Side-chain changes in a minibinder for DNA helicase II

The target was this sequence from DNA helicase II of an unclassified Thioalkalivibrio: MSPVGGIQPYLVDYAWGREHEYRAFMVRKMVNGDFHQKCFWIQDHGERGAWIAACKHLAVIEGIDPEPLIDRYPGEAIWEKARALRRHNRGERVPKDGLEGTPYEDYC

The starting binder had 83 residues: SMERHLREVRRFFMEFNRVNGGDLSQRDLDDMARDYLNVFERELRENGFSPGEVRRRVRRLRDFIRELIREIRRLQEELRRRQ

Co-folded model of the target and the binder:
Amino acid sequence: MSPVGGIQPYLVDYAWGREHEYRAFMVRKMVNGDFHQKCFWIQDHGERGAWIAACKHLAVIEGIDPEPLIDRYPGEAIWEKARALRRHNRGERVPKDGLEGTPYEDYC
Amino acid sequence: SMERHLREVRRFFMEFNRVNGGDLSQRDLDDMARDYLNVFERELRENGFSPGEVRRRVRRLRDFIRELIREIRRLQEELRRRQ
């Protein structure tokens, strides 16, 4: 799903409205038996800025160059998949358009 | 370490509640817990922890998060009464 292992799109919403939708790129990675997590909110950084911040943070954790990670920015399509996955994880039946063409399309 | 990880979990849940105006529902907090625990479990497995260790570590973290959610709900109620 994410083009960079250790960074995932993260989304919190109310069931009835998207004006309260909060989106972030979240670093989640286990390093030397320690689990690391940090959120970079779109409302604080902008979409591109949050991606850059997340990539830089992951790069520090892993001791690598952030520039190749930054170049893999996923674009806005990732958020429709994040919304579908969040509803699925709540136990809701996801409309076919949210999971169409995936292994999960039979979850209605 | 375990202590660092638990501090980060606490910060994560408190930060999300604050960003959402201190108004996350019980369902939202439960969804956050489920998502966190699923990712944690997957990371343990991918890093070679045995099934028994995975279950034990996930259970311990689940118990911690349950107490943390109770704390958050109590704080939310106190803030509403003071408003």

The site lay mostly on the target's strands, with one nonpolar patch around M30 and F35 and another around Y10, V12, Y22 and W41. Target Q37, R28 and D44 offered polar partners. The binder covered this surface with two helices. Nothing here was measured in an assay; all structures and effects on binding were model predictions. Each variant was compared with its parent, the best design up to that point.

1. Changing F to A at position 40, in the second helix, decreased predicted affinity. The phenylalanine had rested against target M30 and F35, and the variant could not be placed with confidence. Alanine was probably too small to cover that patch.

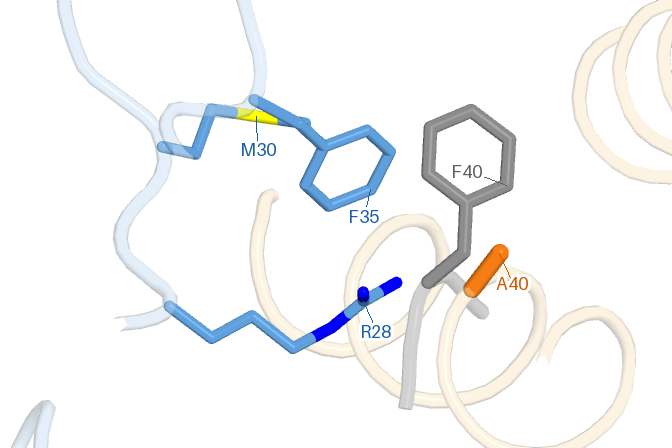
F to A at position 40 near target M30 and F35, with the old side chain gray, the new one orange and target residues blue. Only one of the repeated predictions is pictured each time, with dashes for its possible hydrogen bonds; the text goes by what most predictions agree on, which may be fewer bonds.

2. F to K at position 12, in the first helix, was predicted to destabilize the complex. The ring had touched target Y10, M26 and Q37, whereas lysine gave no reliable binding arrangement. A charge likely suited these largely nonpolar surroundings poorly.

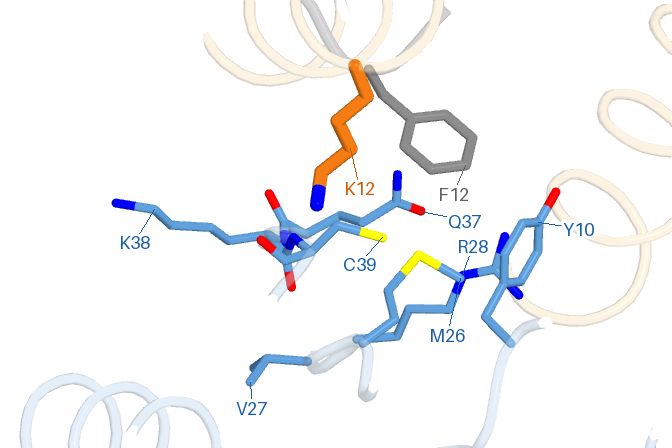
F to K at position 12, overlaid on the parent's pose, near target Y10, M26 and Q37.

3. R to N at position 4 and F to L at position 16, both in the first helix, left predicted affinity about level. Asparagine gave up arginine's contacts with target H36 and the F35 backbone, while leucine still reached target Y10, V12 and W41. Position 16 apparently did not require a ring, but the parent stayed.

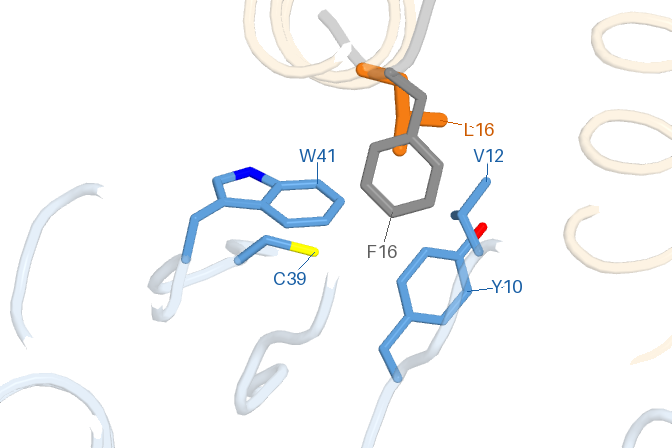
F to L at position 16 beside target Y10, V12 and W41.

4. S to F at position 1 was predicted to impair binding. This terminal residue had hydrogen-bonded to target D34 through its backbone, and the variant's placement was uncertain. A backbone contact did not readily explain the side-chain preference.

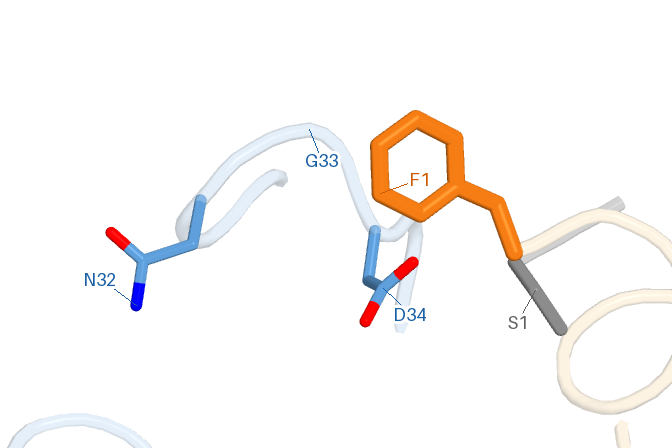
S to F at position 1 near target N32, G33 and D34.

5. With F to K at position 40 and E to I at position 43, the modelled interface deteriorated. Both original residues had lain against target M30 and F35, with glutamate also bonding to the M30 backbone. No dependable pose emerged. Lysine on a nonpolar patch was a plausible cause, although the changes were not separated.

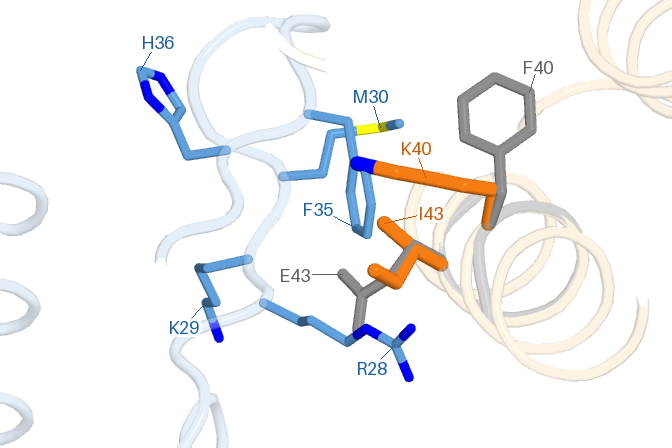
F to K at position 40 and E to I at position 43, overlaid on the parent's pose, near target M30 and F35.

6. E to K at position 8, in the first helix, was predicted to diminish binding. Glutamate had only grazed target F35, H36 and Q37, yet the charge reversal left the binder without a clear placement. Such light contacts did not account for the result.

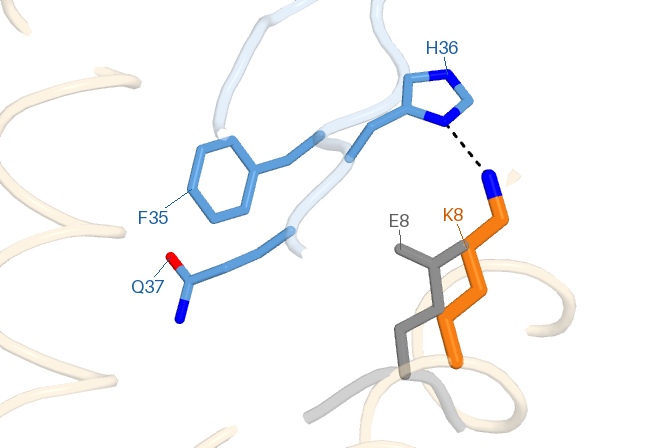
E to K at position 8 near target F35, H36 and Q37.

7. N to S at position 20, in the first helix, greatly increased predicted affinity, and this variant became the parent. Asparagine had hydrogen-bonded to target Y14 and leaned on Y14 and Y22. Serine kept the Y22 contact and made a backbone hydrogen bond with Y14. Binder F12, F16 and D23 gained contacts with target C39, Y22 and Y14, respectively, suggesting that a smaller side chain let the helix settle closer.

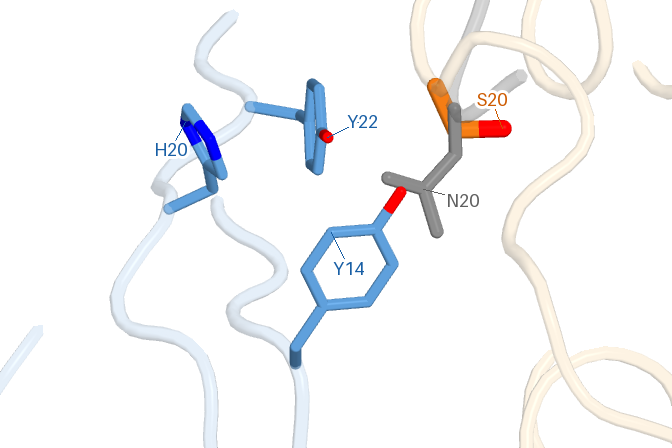
N to S at position 20 beside target Y14 and Y22.

8. R to K at position 18, in the binder's first helix, was predicted to destabilize the complex. Arginine had formed a salt bridge with target D44, but lysine found no lasting partner. Since the charge was preserved, arginine's reach and hydrogen-bonding geometry probably mattered.

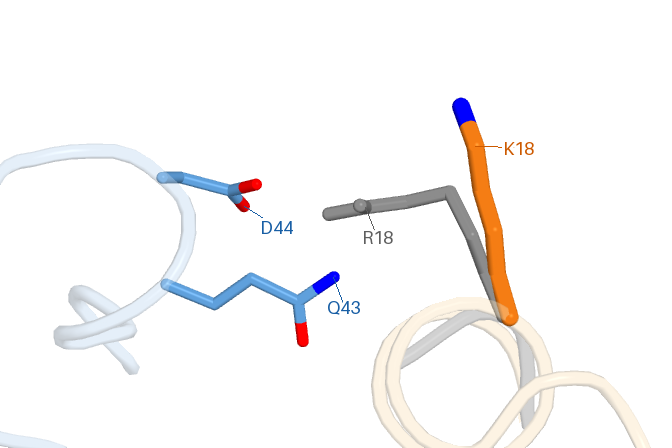
R to K at position 18 near target Q43 and D44.

9. Combining E to R at position 15 with E to A at position 43 sharply decreased predicted affinity. Binder E15 had brushed target C39 and W41 from the first helix, while E43 had met target M30 and F35. The variant had no trustworthy pose, and neither change could be blamed alone.

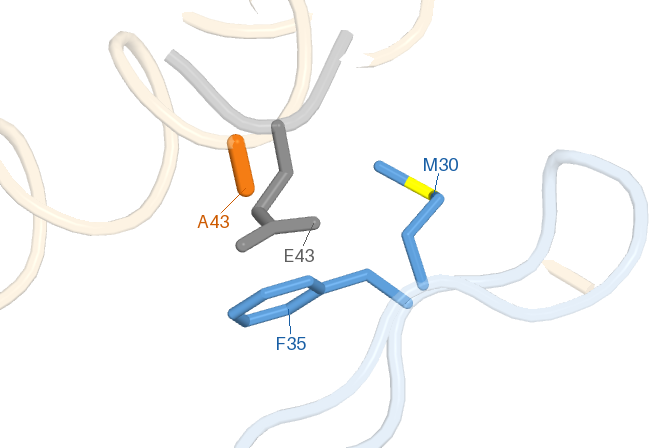
E to A at position 43 beside target M30 and F35.

10. E to T at position 8 was predicted to impair binding. In this parent, glutamate hydrogen-bonded to the backbone of target Q37. Threonine merely touched that residue, and despite gains elsewhere, binder R4 lost its bond to target F35. Together with the lysine variant, this suggested a preference for a long hydrogen-bond acceptor.

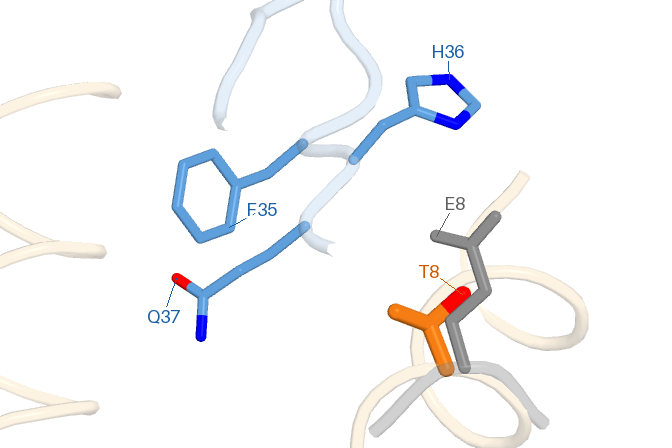
E to T at position 8 near target F35, H36 and Q37.

11. D to N at position 23, in the loop between the helices, made little difference to predicted affinity and was not kept. The residue lost its contact with target Y14 while binder F16 gained one, perhaps compensating.

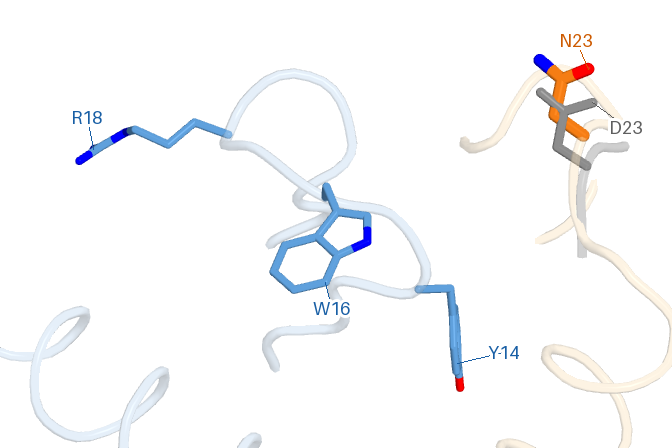
D to N at position 23 near target Y14, W16 and R18.

12. With Y to N at position 36, in the second helix, the modelled interface improved, and the change was carried forward. Tyrosine had pressed against target F35 and Q37, whereas asparagine hydrogen-bonded to Q37. Binder F12 also reached target W41. Pairing two amides may have suited this spot better than covering it with a ring.

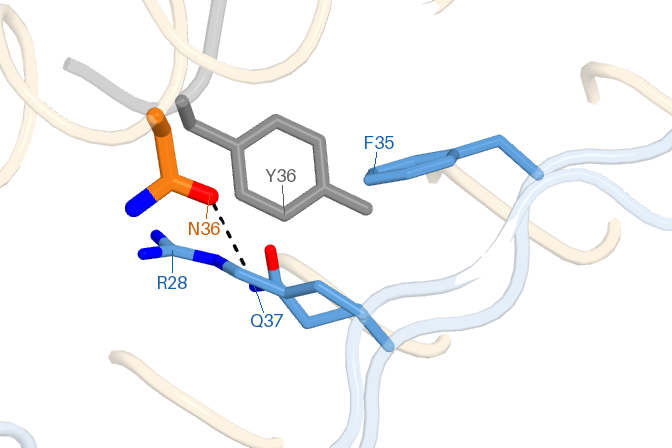
Y to N at position 36 beside target F35 and Q37.

13. D to N at position 28, in the second helix, was predicted to diminish binding severely. Aspartate had formed a salt bridge with target R18 in this parent, and the variant could not be positioned reliably. The two side chains are nearly the same size, which pointed to the lost charge.

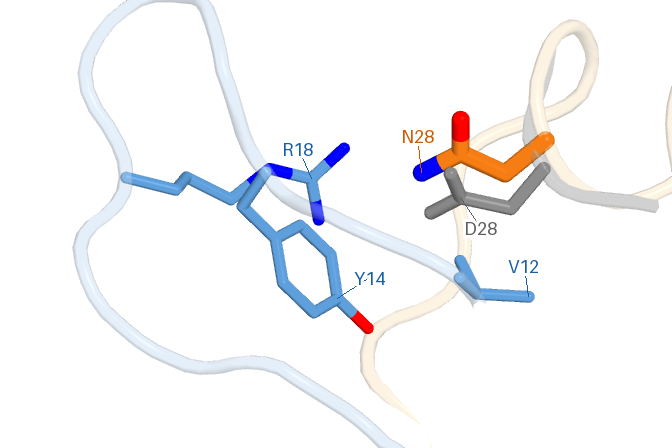
D to N at position 28, overlaid on the parent's pose, near target V12, Y14 and R18.

14. R to S at position 4 with V to Q at position 39 was predicted to destabilize the complex greatly. Serine lost arginine's hydrogen bonds to target F35 and H36. In the second helix, glutamine kept valine's contact with target R28 but lost F35. Binder E8 also let go of target Q37, so the pair seemed to loosen this whole end of the interface.

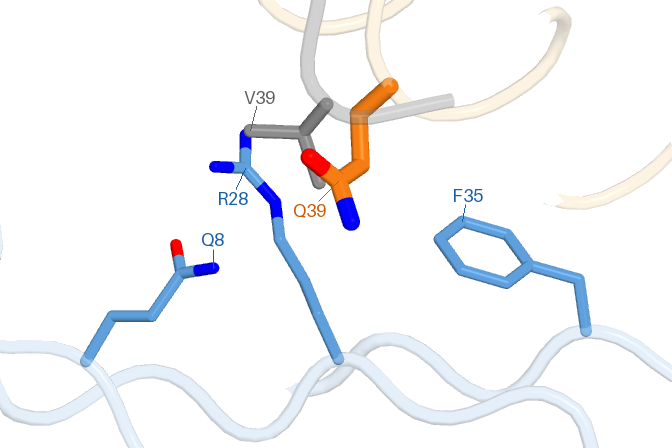
V to Q at position 39 near target R28 and F35.

15. F to A at position 16 with E to A at position 43 was predicted to boost binding, and both entered the parent. Binder F16 had touched target Y10, V12, Y22 and W41; alanine kept only W41, while position 43 stayed on target F35. Binder E15 gained a hydrogen bond to W41, and binder L24 reached V12, possibly using the freed space. Neither change earned sole credit, but the result cast suspicion on the arginine in variant 9.

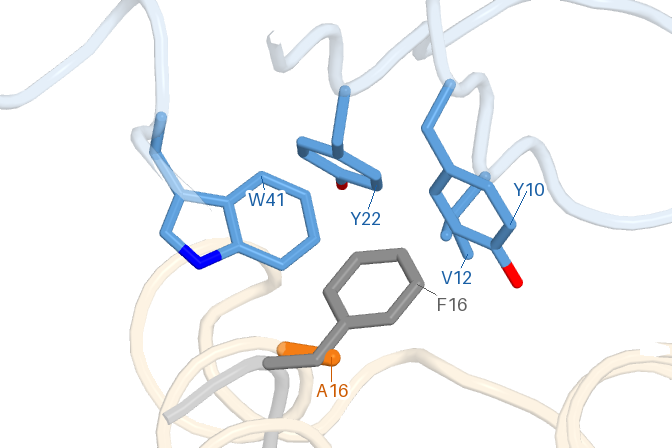
F to A at position 16 beside target Y10, V12, Y22 and W41.

16. After R to M at position 27, in the second helix, predicted affinity held about steady, and the parent remained. Methionine dropped arginine's contact with target W16, while binder D28 picked up target D13. The W16 contact appeared dispensable.

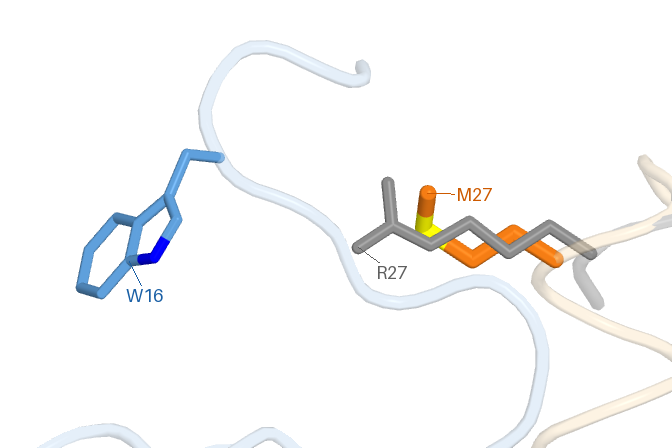
R to M at position 27 near target W16.

17. R to P at position 4 with F to R at position 40 decreased predicted affinity. Proline lost the hydrogen bonds to target F35 and H36. The new arginine still touched F35, but binder L44 left target M30. Proline may have disturbed the helix, or the charge may have suited the patch poorly.

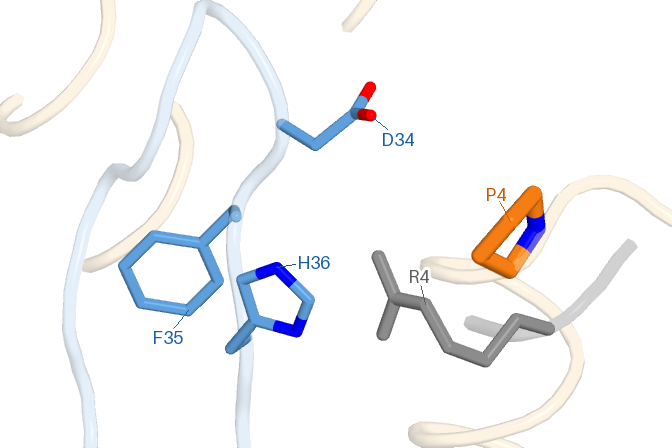
R to P at position 4 near target D34, F35 and H36.

18. V to Y at position 19, in the first helix, left predicted binding essentially unchanged and was not adopted. Tyrosine retained contacts with target Y22, W41 and Q43, adding hydrogen bonds to Y22 and D44. Binder R4 and E8 lost their bonds to the target backbone, perhaps cancelling the gain.

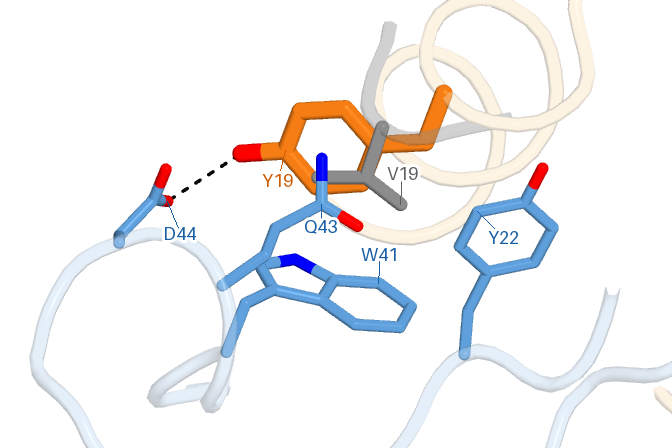
V to Y at position 19 beside target Y22, W41, Q43 and D44.

19. F to V at position 40 had no clear effect on predicted affinity, so the parent stood. Both side chains lay against target F35, suggesting that a medium-sized nonpolar residue sufficed in this setting.

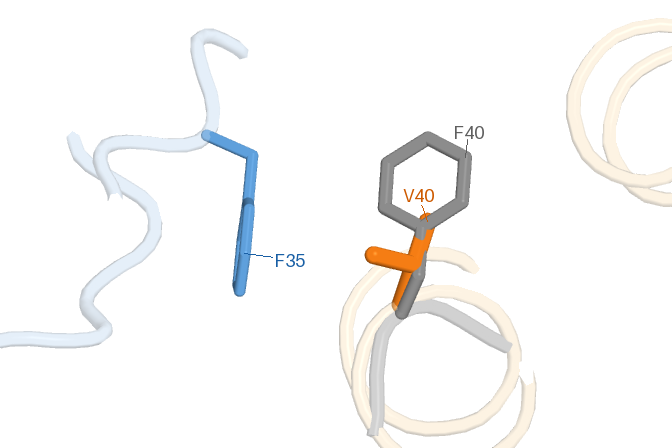
F to V at position 40 beside target F35.

The best design carried S20, N36, A16 and A43, with a confidently modelled interface and far higher predicted affinity than the start: SMERHLREVRRFFMEANRVSGGDLSQRDLDDMARDNLNVFERALRENGFSPGEVRRRVRRLRDFIRELIREIRRLQEELRRRQ

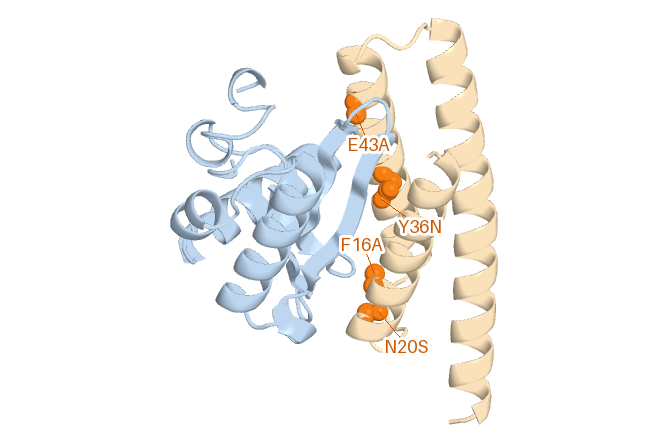
The final complex, with the target pale blue, the binder pale orange and side chains that differ from the start as orange spheres.

Overall, the predictions favored nonpolar cover for both patches: binder F12 on target Y10, M26, C39 and W41, and binder V39, L44 and either F or V at position 40 around target F35 and M30. They also favored small residues, namely serine at position 20 and alanines together at 16 and 43. The preferred polar contacts joined binder R4 to target F35 and H36, binder E8 and N36 to target Q37, binder E15 to target W41, and binder R18 to target D44. Position 28 favored aspartate, although its final partners were target Y14 and A15. The models argued against lysine at positions 8, 12 or 18, threonine at 8, phenylalanine at 1, asparagine at 28 and alanine at 40. On the weaker evidence of paired changes, they also discouraged positive charge at 15 or 40, glutamine at 39, and serine or proline at 4.